The starting design is a 123-residue nanobody against the bacterial immunity protein Imm1. Its CDR3 loop lies across a largely hydrophobic strand surface, with the other two loops and the framework adding contacts.

Target: MLIEHFTGKKECDNINELKEVLKNRTEKGVNEFIISPNEKFPYMIMGVNGIYACLSYFRNEDDPGFSSVNANPILDSSGISVFYTNTDNEEIEVANYSIVEVEKAVSAVEEFFYTKQLPKCIEWEEL

Starting design: QLQLQESGPGLVKPSETLSLTCTVSGGSVSDISAVWSWIRQPPGKGLEWIGHITGSLITKYNPSLENRVTISVDTSKNQFSLKLSSVTAADTAVYYCARLERDHSKHKLRYYRGQGTLVTVSS

Backbone model:
């Protein structure tokens, strides 16, 4: 499974390699992980900022996708937080209701590594 | 090149409906990979997400606003819109439309936000 992020890319063949790659952060404490199988789909995006994360899941090329939601909000659900895409200098705004604890997000990516399906360990909004 | 432009009244009376339109150019409001959003910033406060509508017309609203919010698409004008009913002074803010675009061929996300428009709720 190919993992691309701000400072490199890694083909992960086992869960231990995946766990190590997902620890990478820039000096700002952020990253964006693209988690893609050999067939390009389905794939996931994990944005990380400190202890917070947001996830996207896509089934095919035309898929608007799935966005993580937090059944137990950790931030003011009406608010917006900053994440990064492409580089750690390109800001994106993510609604707080989509933000999960980074540990739960990593567990979802680990589930995806084994199943290559929508992780069941977190909740999702279909877009 | 994609561009987003907010339009609508800058002044709305209390108890009335705030109505804004976002005109999309350089792209299609019906793009199935797009998520069309409304956000606002009240004076002296942080950004607040209002809601979104997808290219497939699936809506999601901020729970604190959802009973007053409608987001819709007009494909003939290539626009999407916000209606916020029963406004009060607390709804005074700069309102922005925005798009999240996904480029699946490159696995990239792209964000575009409009310039914003100030809406004041006042008698």
């Amino acid at each position: 499974m190919l993992i691309e992020h701000f400072t490199g890319k890694k083909e992960c063949d086992n869960i231990n390699e995946l766990k190590e790659v997902l620890k990478n952060r820039t000096e700002k404490g952020v990253n964006e992980f693209i988690i893609s199988p050999n067939e390009k789909f389905p794939y996931m995006i994990m944005g990380v900022n400190g202890i917070y994360a947001c996830l996207s899941y896509f089934r095919n090329e035309d898929d608007p996708g799935f966005s993580s939601v937090n059944a137990n909000p950790i931030l003011d659900s009406s608010g917006i937080s900053v994440f990064y895409t492409n580089t750690d200098n390109e800001e994106i705004e993510v609604a707080n209701y989509s933000i999960v604890e980074v540990e739960k997000a990593v567990s979802a990516v680990e589930e995806f590594f084994y199943t290559k399906q929508l992780p069941k360990c977190i909740e999702w909004e279909e877009l | 090149q994609l561009q987003l432009q907010e339009s609508g009244p800058g002044l709305v009376k209390p108890s009335e409906t705030l109505s804004l339109t976002c005109t999309v150019s350089g792209g299609s409001v019906s793009d199935i990979s797009a998520v069309w959003s409304w956000i606002r910033q009240p004076p002296g406060k942080g950004l607040e997400w209002i809601g979104h509508i997808t290219g497939s017309l699936i809506t999601k609203y901020n729970p604190s606003l959802e009973n007053r919010v409608t987001i819709s698409v007009d494909t003939s004008k290539n626009q999407f819109s916000l209606k916020l009913s029963s406004v009060t002074a607390a709804d005074t803010a700069v309102y922005y439309c925005a798009r999240l675009e996904r480029d699946h061929s490159k696995h990239k996300l792209r964000y575009y936000r409009g310039q914003g428009t100030l809406v004041t709720v006042s008698s």

Numbering runs sequentially along each chain rather than following an antibody scheme. Binder His104 nestles among target Phe41, Tyr43 and Phe58, while binder Trp49 rests on target Ile80, Ala95 and Tyr97. All structures and outcomes here are computed, so experiments might show otherwise. Each variant changes the best binder so far, called the parent, and only improvements carry forward.

Binder Lys106 has no lasting contact, and His107 touches target Ile34 and Tyr43. Is binding stronger or weaker with threonine in place of Lys106 and methionine in place of His107?

Prediction: Stronger, and this becomes the parent. Met107 keeps both contacts, Thr106 stays free, and binder Arg102 gains a salt bridge to target Glu32. Neither change can be credited alone.

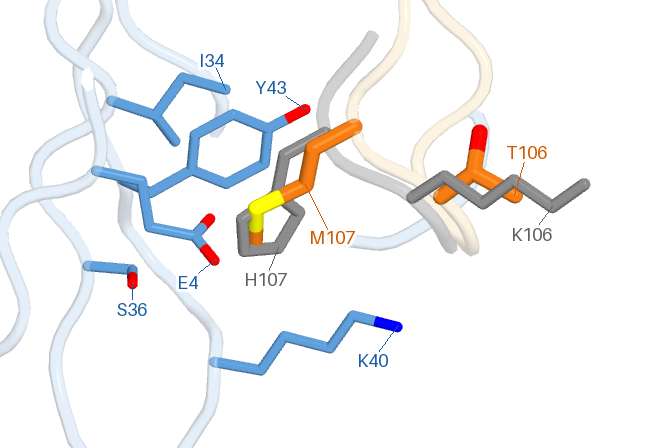
Lys106 to threonine and His107 to methionine, old side chains gray and new orange, with target residues including Ile34 and Tyr43 in blue. These views use one predicted model apiece and draw its polar contacts as dashes; the text counts only contacts that most of the models share.

Binder Ile32 grazes target Asp62 and Pro64. How does tryptophan in its place fare?

Prediction: It fares worse. Tryptophan presses against Asp62, where a large ring may fit poorly from this position.

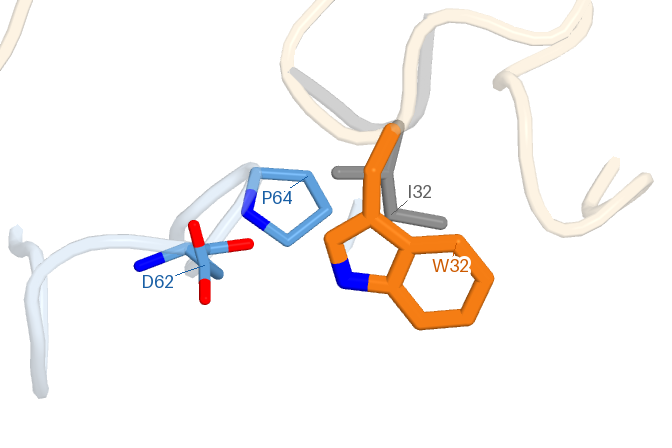
Ile32 to tryptophan, with target Asp62 and Pro64.

Binder Thr54 rests on target Leu127. Does isoleucine in its place retain, exceed or fall short of the parent's binding?

Prediction: It falls short. Isoleucine keeps Leu127 and adds target Pro64, so the contacts do not explain the loss.

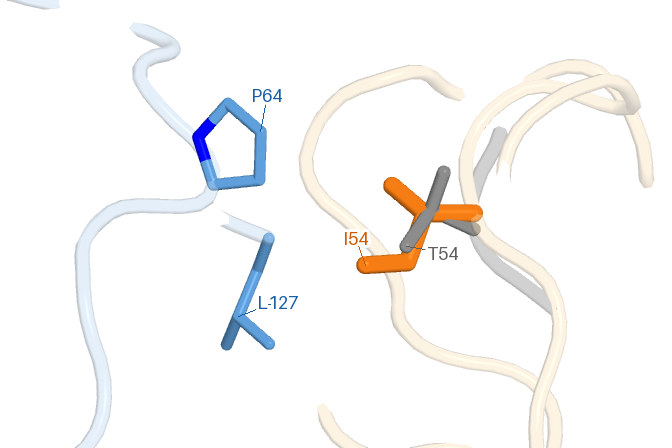
Thr54 to isoleucine, with target Pro64 and Leu127.

Binder Ile32 skims target Asp62 and Pro64, and binder Ile58 meets target Leu127. Does leucine in place of each isoleucine tighten or loosen the complex?

Prediction: Neither. Leu32 sits much as before, and Leu58 only brushes target Glu126 and Leu127, suggesting that close packing at 58 matters little.

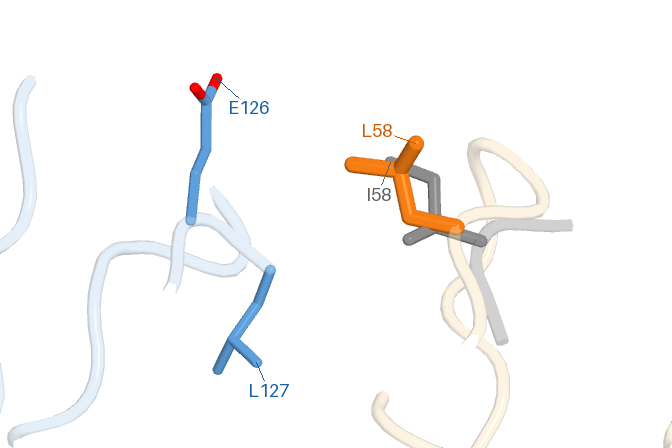
Ile58 to leucine, with target Glu126 and Leu127.

Binder Ser33 lacks a steady partner, while Arg102 pairs with target Glu32 and touches Ile45 and Phe58. Is binding stronger or weaker with phenylalanine in place of Ser33 and glutamine in place of Arg102?

Prediction: Much stronger, and both changes carry forward. Phe33 lies against target Asp62 and Asp63, and Gln102 keeps Phe58 while hydrogen-bonding to target Tyr43. Together, the added packing and the removal of charge from a hydrophobic patch may outweigh the lost salt bridge.

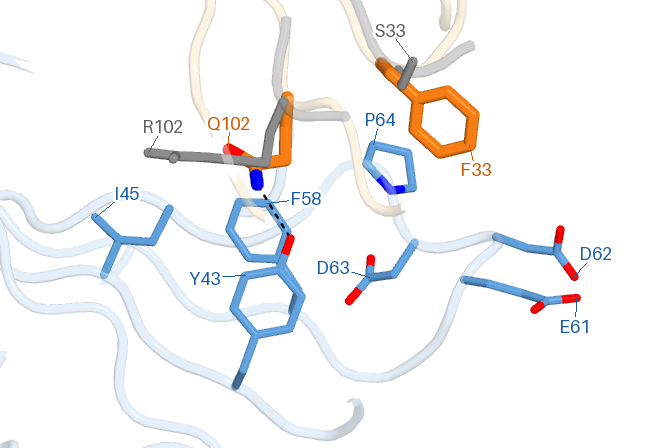
Ser33 to phenylalanine and Arg102 to glutamine, with target Tyr43, Phe58, Asp62 and Asp63.

Binder His104 touches target Phe41, Tyr43, Phe58 and Glu61, hydrogen-bonding to Tyr43 and the Asp63 backbone. Binder Tyr111 covers target Ile92 and hydrogen-bonds to Glu93. How do glycine in place of His104 and alanine in place of Tyr111 fare?

Prediction: Far worse. Gly104 hardly reaches the target, and Ala111 keeps only Ile92. Losing both rings and their hydrogen bonds is the likely cost, in unknown shares.

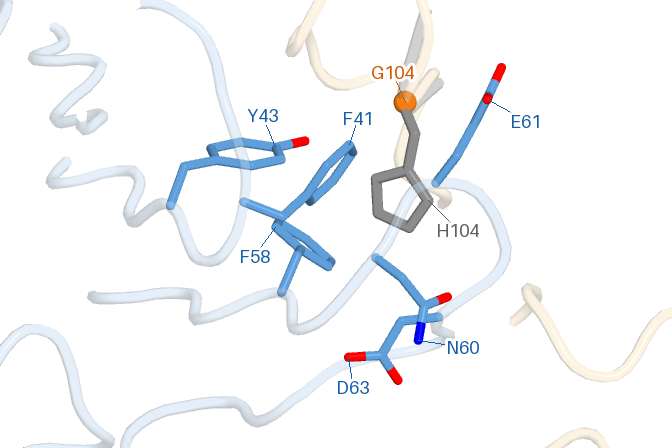
His104 to glycine, with target Phe41, Tyr43 and Phe58.

Binder Ser105 makes no lasting contact, while Met107 touches target Ile34, Ser36, Glu39, Lys40 and Tyr43. Does arginine in place of both Ser105 and Met107 retain, exceed or fall short of the parent's binding?

Prediction: It retains it. Arg105 stays free, and Arg107 forms a salt bridge to target Glu4 and a hydrogen bond to Ser36, without net benefit.

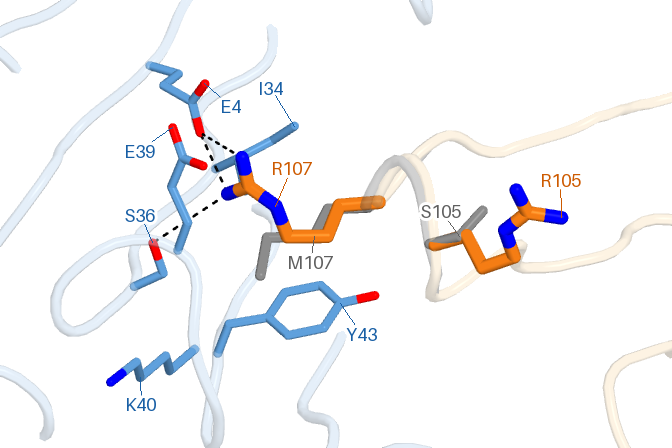
Ser105 and Met107 to arginine, with target Glu4, Ser36 and Glu39.

Binder Gln102 engages target Tyr43 and Phe58, and binder Tyr111 holds target Ile92 and Glu93. Do tyrosine in place of Gln102 and asparagine in place of Tyr111 tighten or loosen the complex?

Prediction: They loosen it greatly. Tyr102 touches target Phe58 and Leu127, while Asn111 keeps only Ile92, and the hydrogen bonds to Tyr43 and Glu93 disappear. Crowding at 102, the missing ring at 111, or both could be responsible.

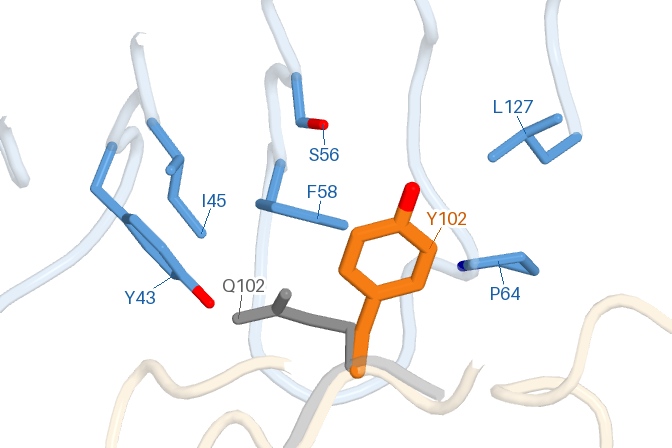
Gln102 to tyrosine, with target Tyr43, Phe58 and Leu127.

Binder Met107 spans the patch around target Ile34 and Tyr43. Is binding stronger or weaker with arginine in its place as the only change?

Prediction: Neither, about on par with the parent. Arginine forms salt bridges with target Glu4 and Glu39, which may only repay the cost of drawing the charges out of water.

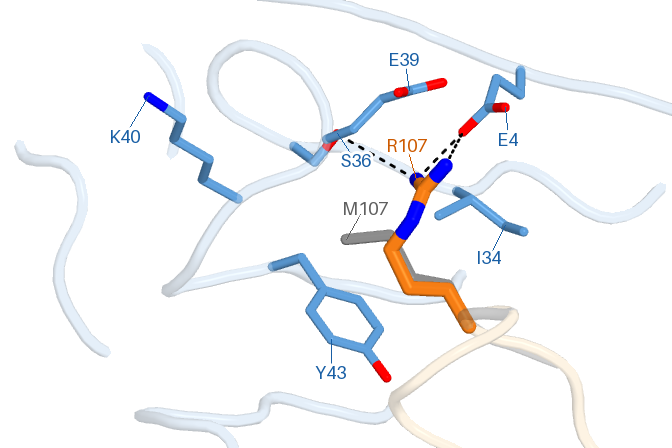
Met107 to arginine, with target Glu4, Ile34, Glu39 and Tyr43.

Binder Phe33 lies on target Asp62 and Asp63, and binder Thr54 on target Leu127. How do arginine in place of Phe33 and histidine in place of Thr54 fare?

Prediction: Far worse. His54 keeps Leu127, but Arg33 touches only Asp62 and forms no salt bridge. The acidic loop may prefer a flat ring to an opposite charge, though His54 could share the blame.

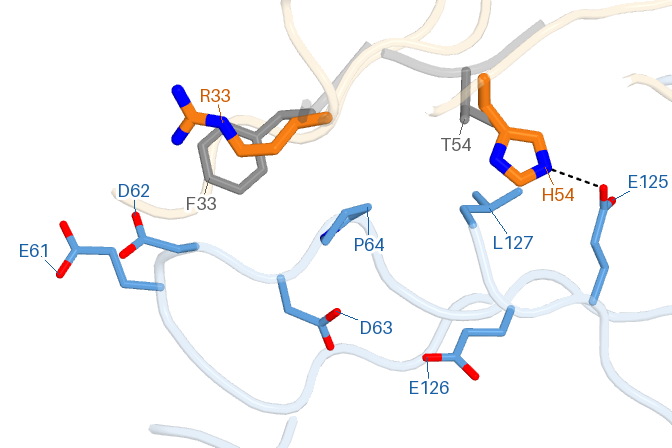
Phe33 to arginine and Thr54 to histidine, with target Asp62, Asp63 and Leu127.

Binder Phe33 covers those same aspartates, and Tyr111 hydrogen-bonds to target Glu93. Do histidine in place of Phe33 and phenylalanine in place of Tyr111 retain, exceed or fall short of the parent's binding?

Prediction: They fall short. His33 loses target Asp63, and Phe111 still touches target Ile92 and Glu93 but lacks the hydroxyl for the hydrogen bond. Either loss could matter.

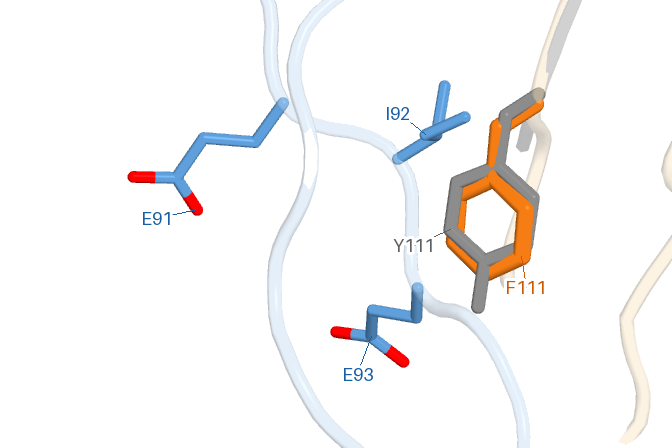
Tyr111 to phenylalanine, with target Glu91, Ile92 and Glu93.

Binder Phe33 meets target Asp62 and Asp63, while binder Gln102 meets target Tyr43 and Phe58. Do lysine in place of Phe33 and methionine in place of Gln102 tighten or loosen the complex?

Prediction: They loosen it greatly. Lys33 keeps only Asp62, and Met102 touches target Ile45 and Phe58 but gives up the Tyr43 hydrogen bond. The missing phenyl ring is again a plausible cause, though it is not isolated.

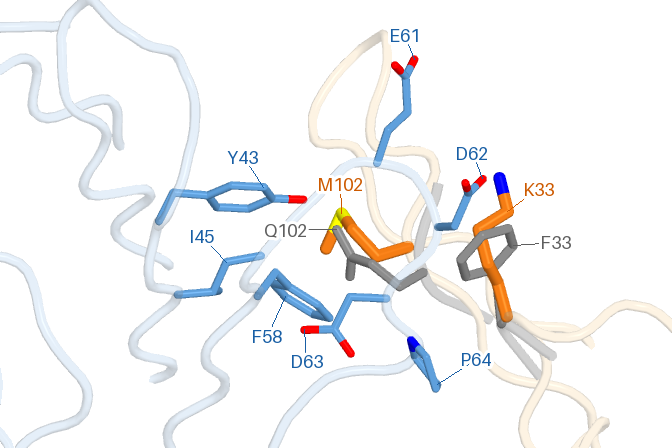
Phe33 to lysine and Gln102 to methionine, with target Ile45, Phe58, Asp62 and Asp63.

Binder Thr54 touches target Leu127, and binder His104 sits among target Phe41, Tyr43 and Phe58. Is binding stronger or weaker with tryptophan in place of Thr54 and glutamine in place of His104?

Prediction: Neither, about level. Gln104 leaves the aromatic cluster but touches target Glu61 and hydrogen-bonds to the Asp62 backbone, while Trp54 adds target Glu125. The changes may offset each other, or both may be tolerated.

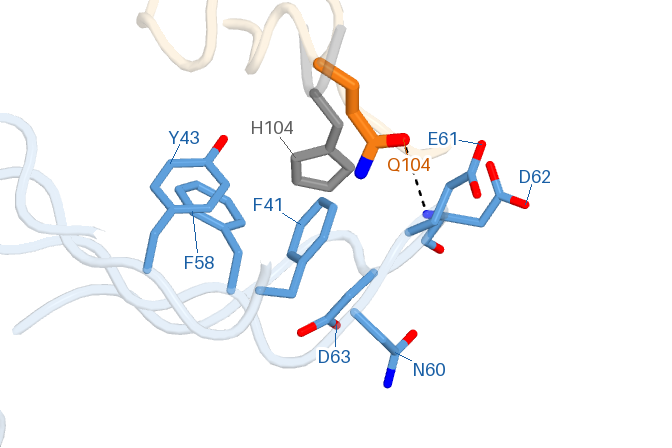
His104 to glutamine, with target Phe41, Tyr43, Phe58, Glu61 and Asp62.

Binder Gln102 hydrogen-bonds to target Tyr43 and leans on Phe58. How does valine in its place fare?

Prediction: It fares better and becomes the parent. Valine keeps Phe58 without the hydrogen bond, while binder His104 and Lys108 gain hydrogen bonds to target Lys40 and Asn86, respectively. A compact nonpolar side chain probably suits this hydrophobic spot better than an amide.

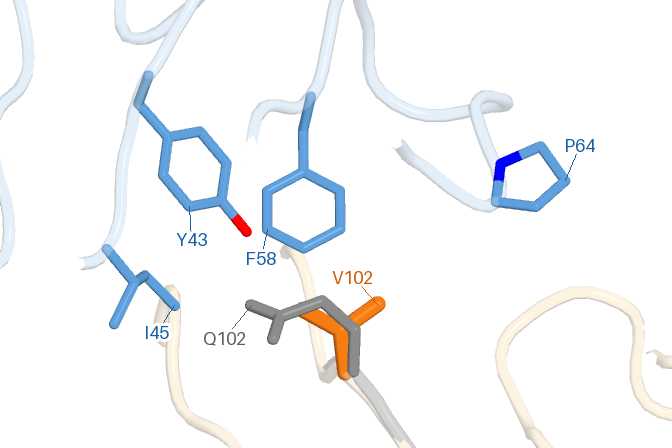
Gln102 to valine, with target Tyr43, Ile45 and Phe58.

Binder Ile32 touches target Pro64, and binder Val102 touches target Phe58. Do methionine in place of Ile32 and isoleucine in place of Val102 retain, exceed or fall short of the parent's binding?

Prediction: They retain it. Met32 adds target Asp62, and Ile102 keeps Phe58. Both sites seem to accept a similar nonpolar side chain.

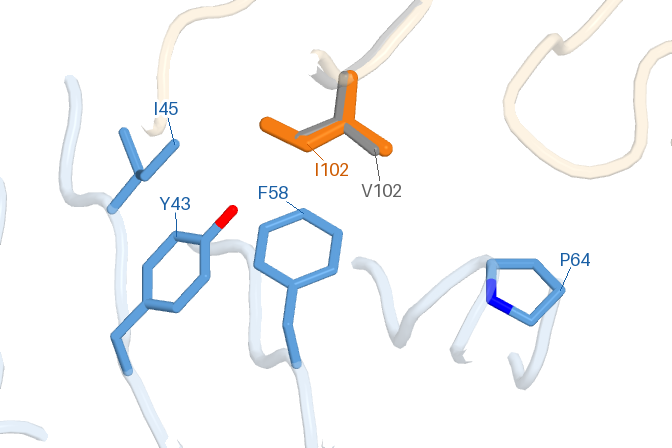
Val102 to isoleucine, with target Tyr43, Ile45 and Phe58.

Binder Met107 covers target Ile34, Ser36, Lys40 and Tyr43, and binder Lys108 hydrogen-bonds to target Asn86. Do glutamine in place of Met107 and glutamate in place of Lys108 tighten or loosen the complex?

Prediction: Neither. Gln107 loses only Ser36, Glu108 rests against Asn86, and the backbone of binder Leu109 takes up a hydrogen bond there. Charge at 108 appears to matter little.

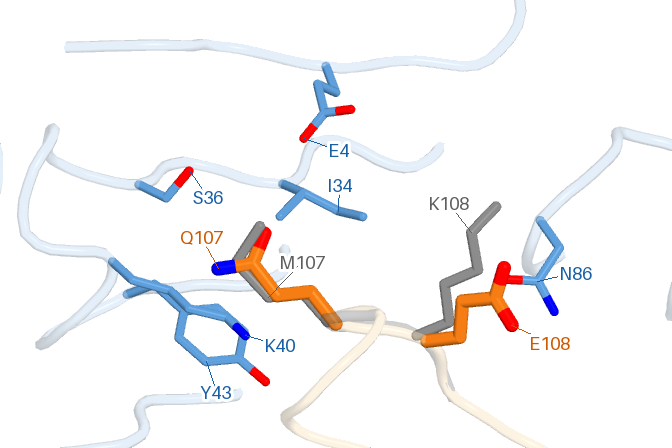
Met107 to glutamine and Lys108 to glutamate, with target Ile34, Lys40, Tyr43 and Asn86.

Is binding stronger or weaker with proline in place of Met107, on that same patch?

Prediction: Neither, about on par. Proline lets go of target Ser36 and Lys40 but keeps Ile34 and Tyr43, as does every residue tried here, which may be enough.

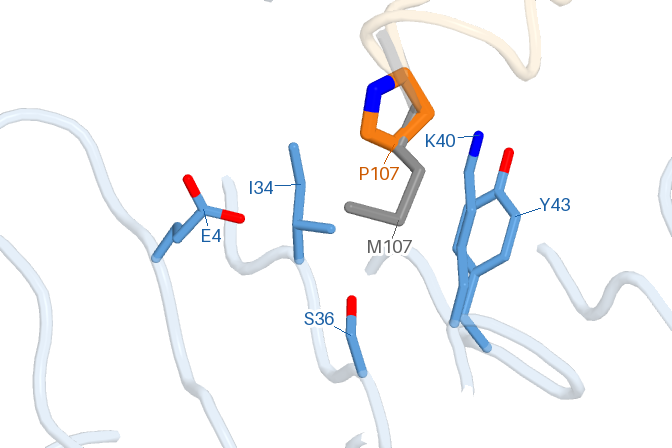
Met107 to proline, with target Ile34, Ser36, Lys40 and Tyr43.

Binder Val35 sits against target Leu127. How does leucine in its place fare?

Prediction: About equally. Leu35 only grazes Leu127, suggesting that this contact contributes little.

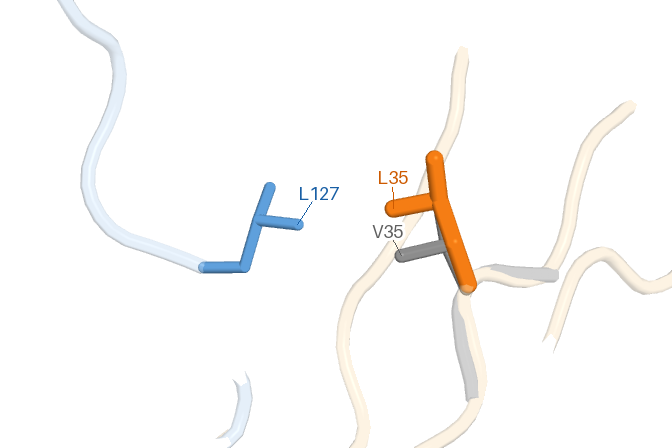
Val35 to leucine, with target Leu127.

The best design overall is the Val102 variant, which also carries Phe33, Thr106 and Met107. It is predicted to bind far better than the start, with a confidently modelled interface.

Final design: QLQLQESGPGLVKPSETLSLTCTVSGGSVSDIFAVWSWIRQPPGKGLEWIGHITGSLITKYNPSLENRVTISVDTSKNQFSLKLSSVTAADTAVYYCARLEVDHSTMKLRYYRGQGTLVTVSS

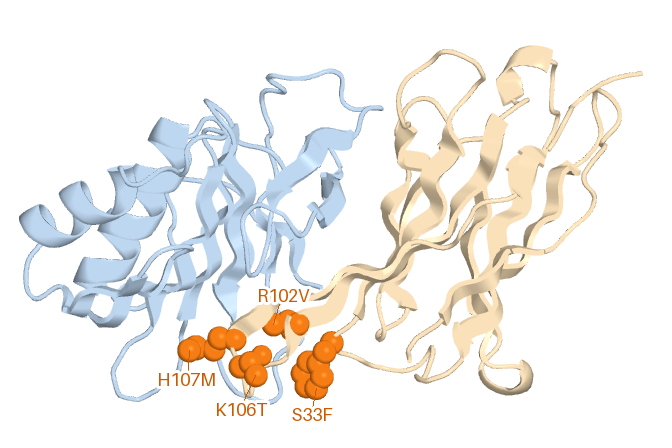
The final complex, target pale blue and binder pale orange, with side chains that differ from the start as orange spheres.

What does Imm1 want from a binder? The predictions favor a compact nonpolar side chain at binder position 102, against target Phe58. Paired changes also point to phenylalanine at 33, over target Asp62 and Asp63, and tyrosine at 111, reaching target Ile92 and Glu93. Binder His104 fills the target's aromatic cluster, though glutamine is tolerated alongside Trp54. Binder Trp49 and Arg113 supply framework contacts that no variant tests.

Position 107 accepts methionine, arginine, glutamine or proline, and extra salt bridges there bring no predicted gain. The predictions disfavor tryptophan at 32 and isoleucine at 54, as well as the combinations that put a positive charge at 33 or remove the ring at 111.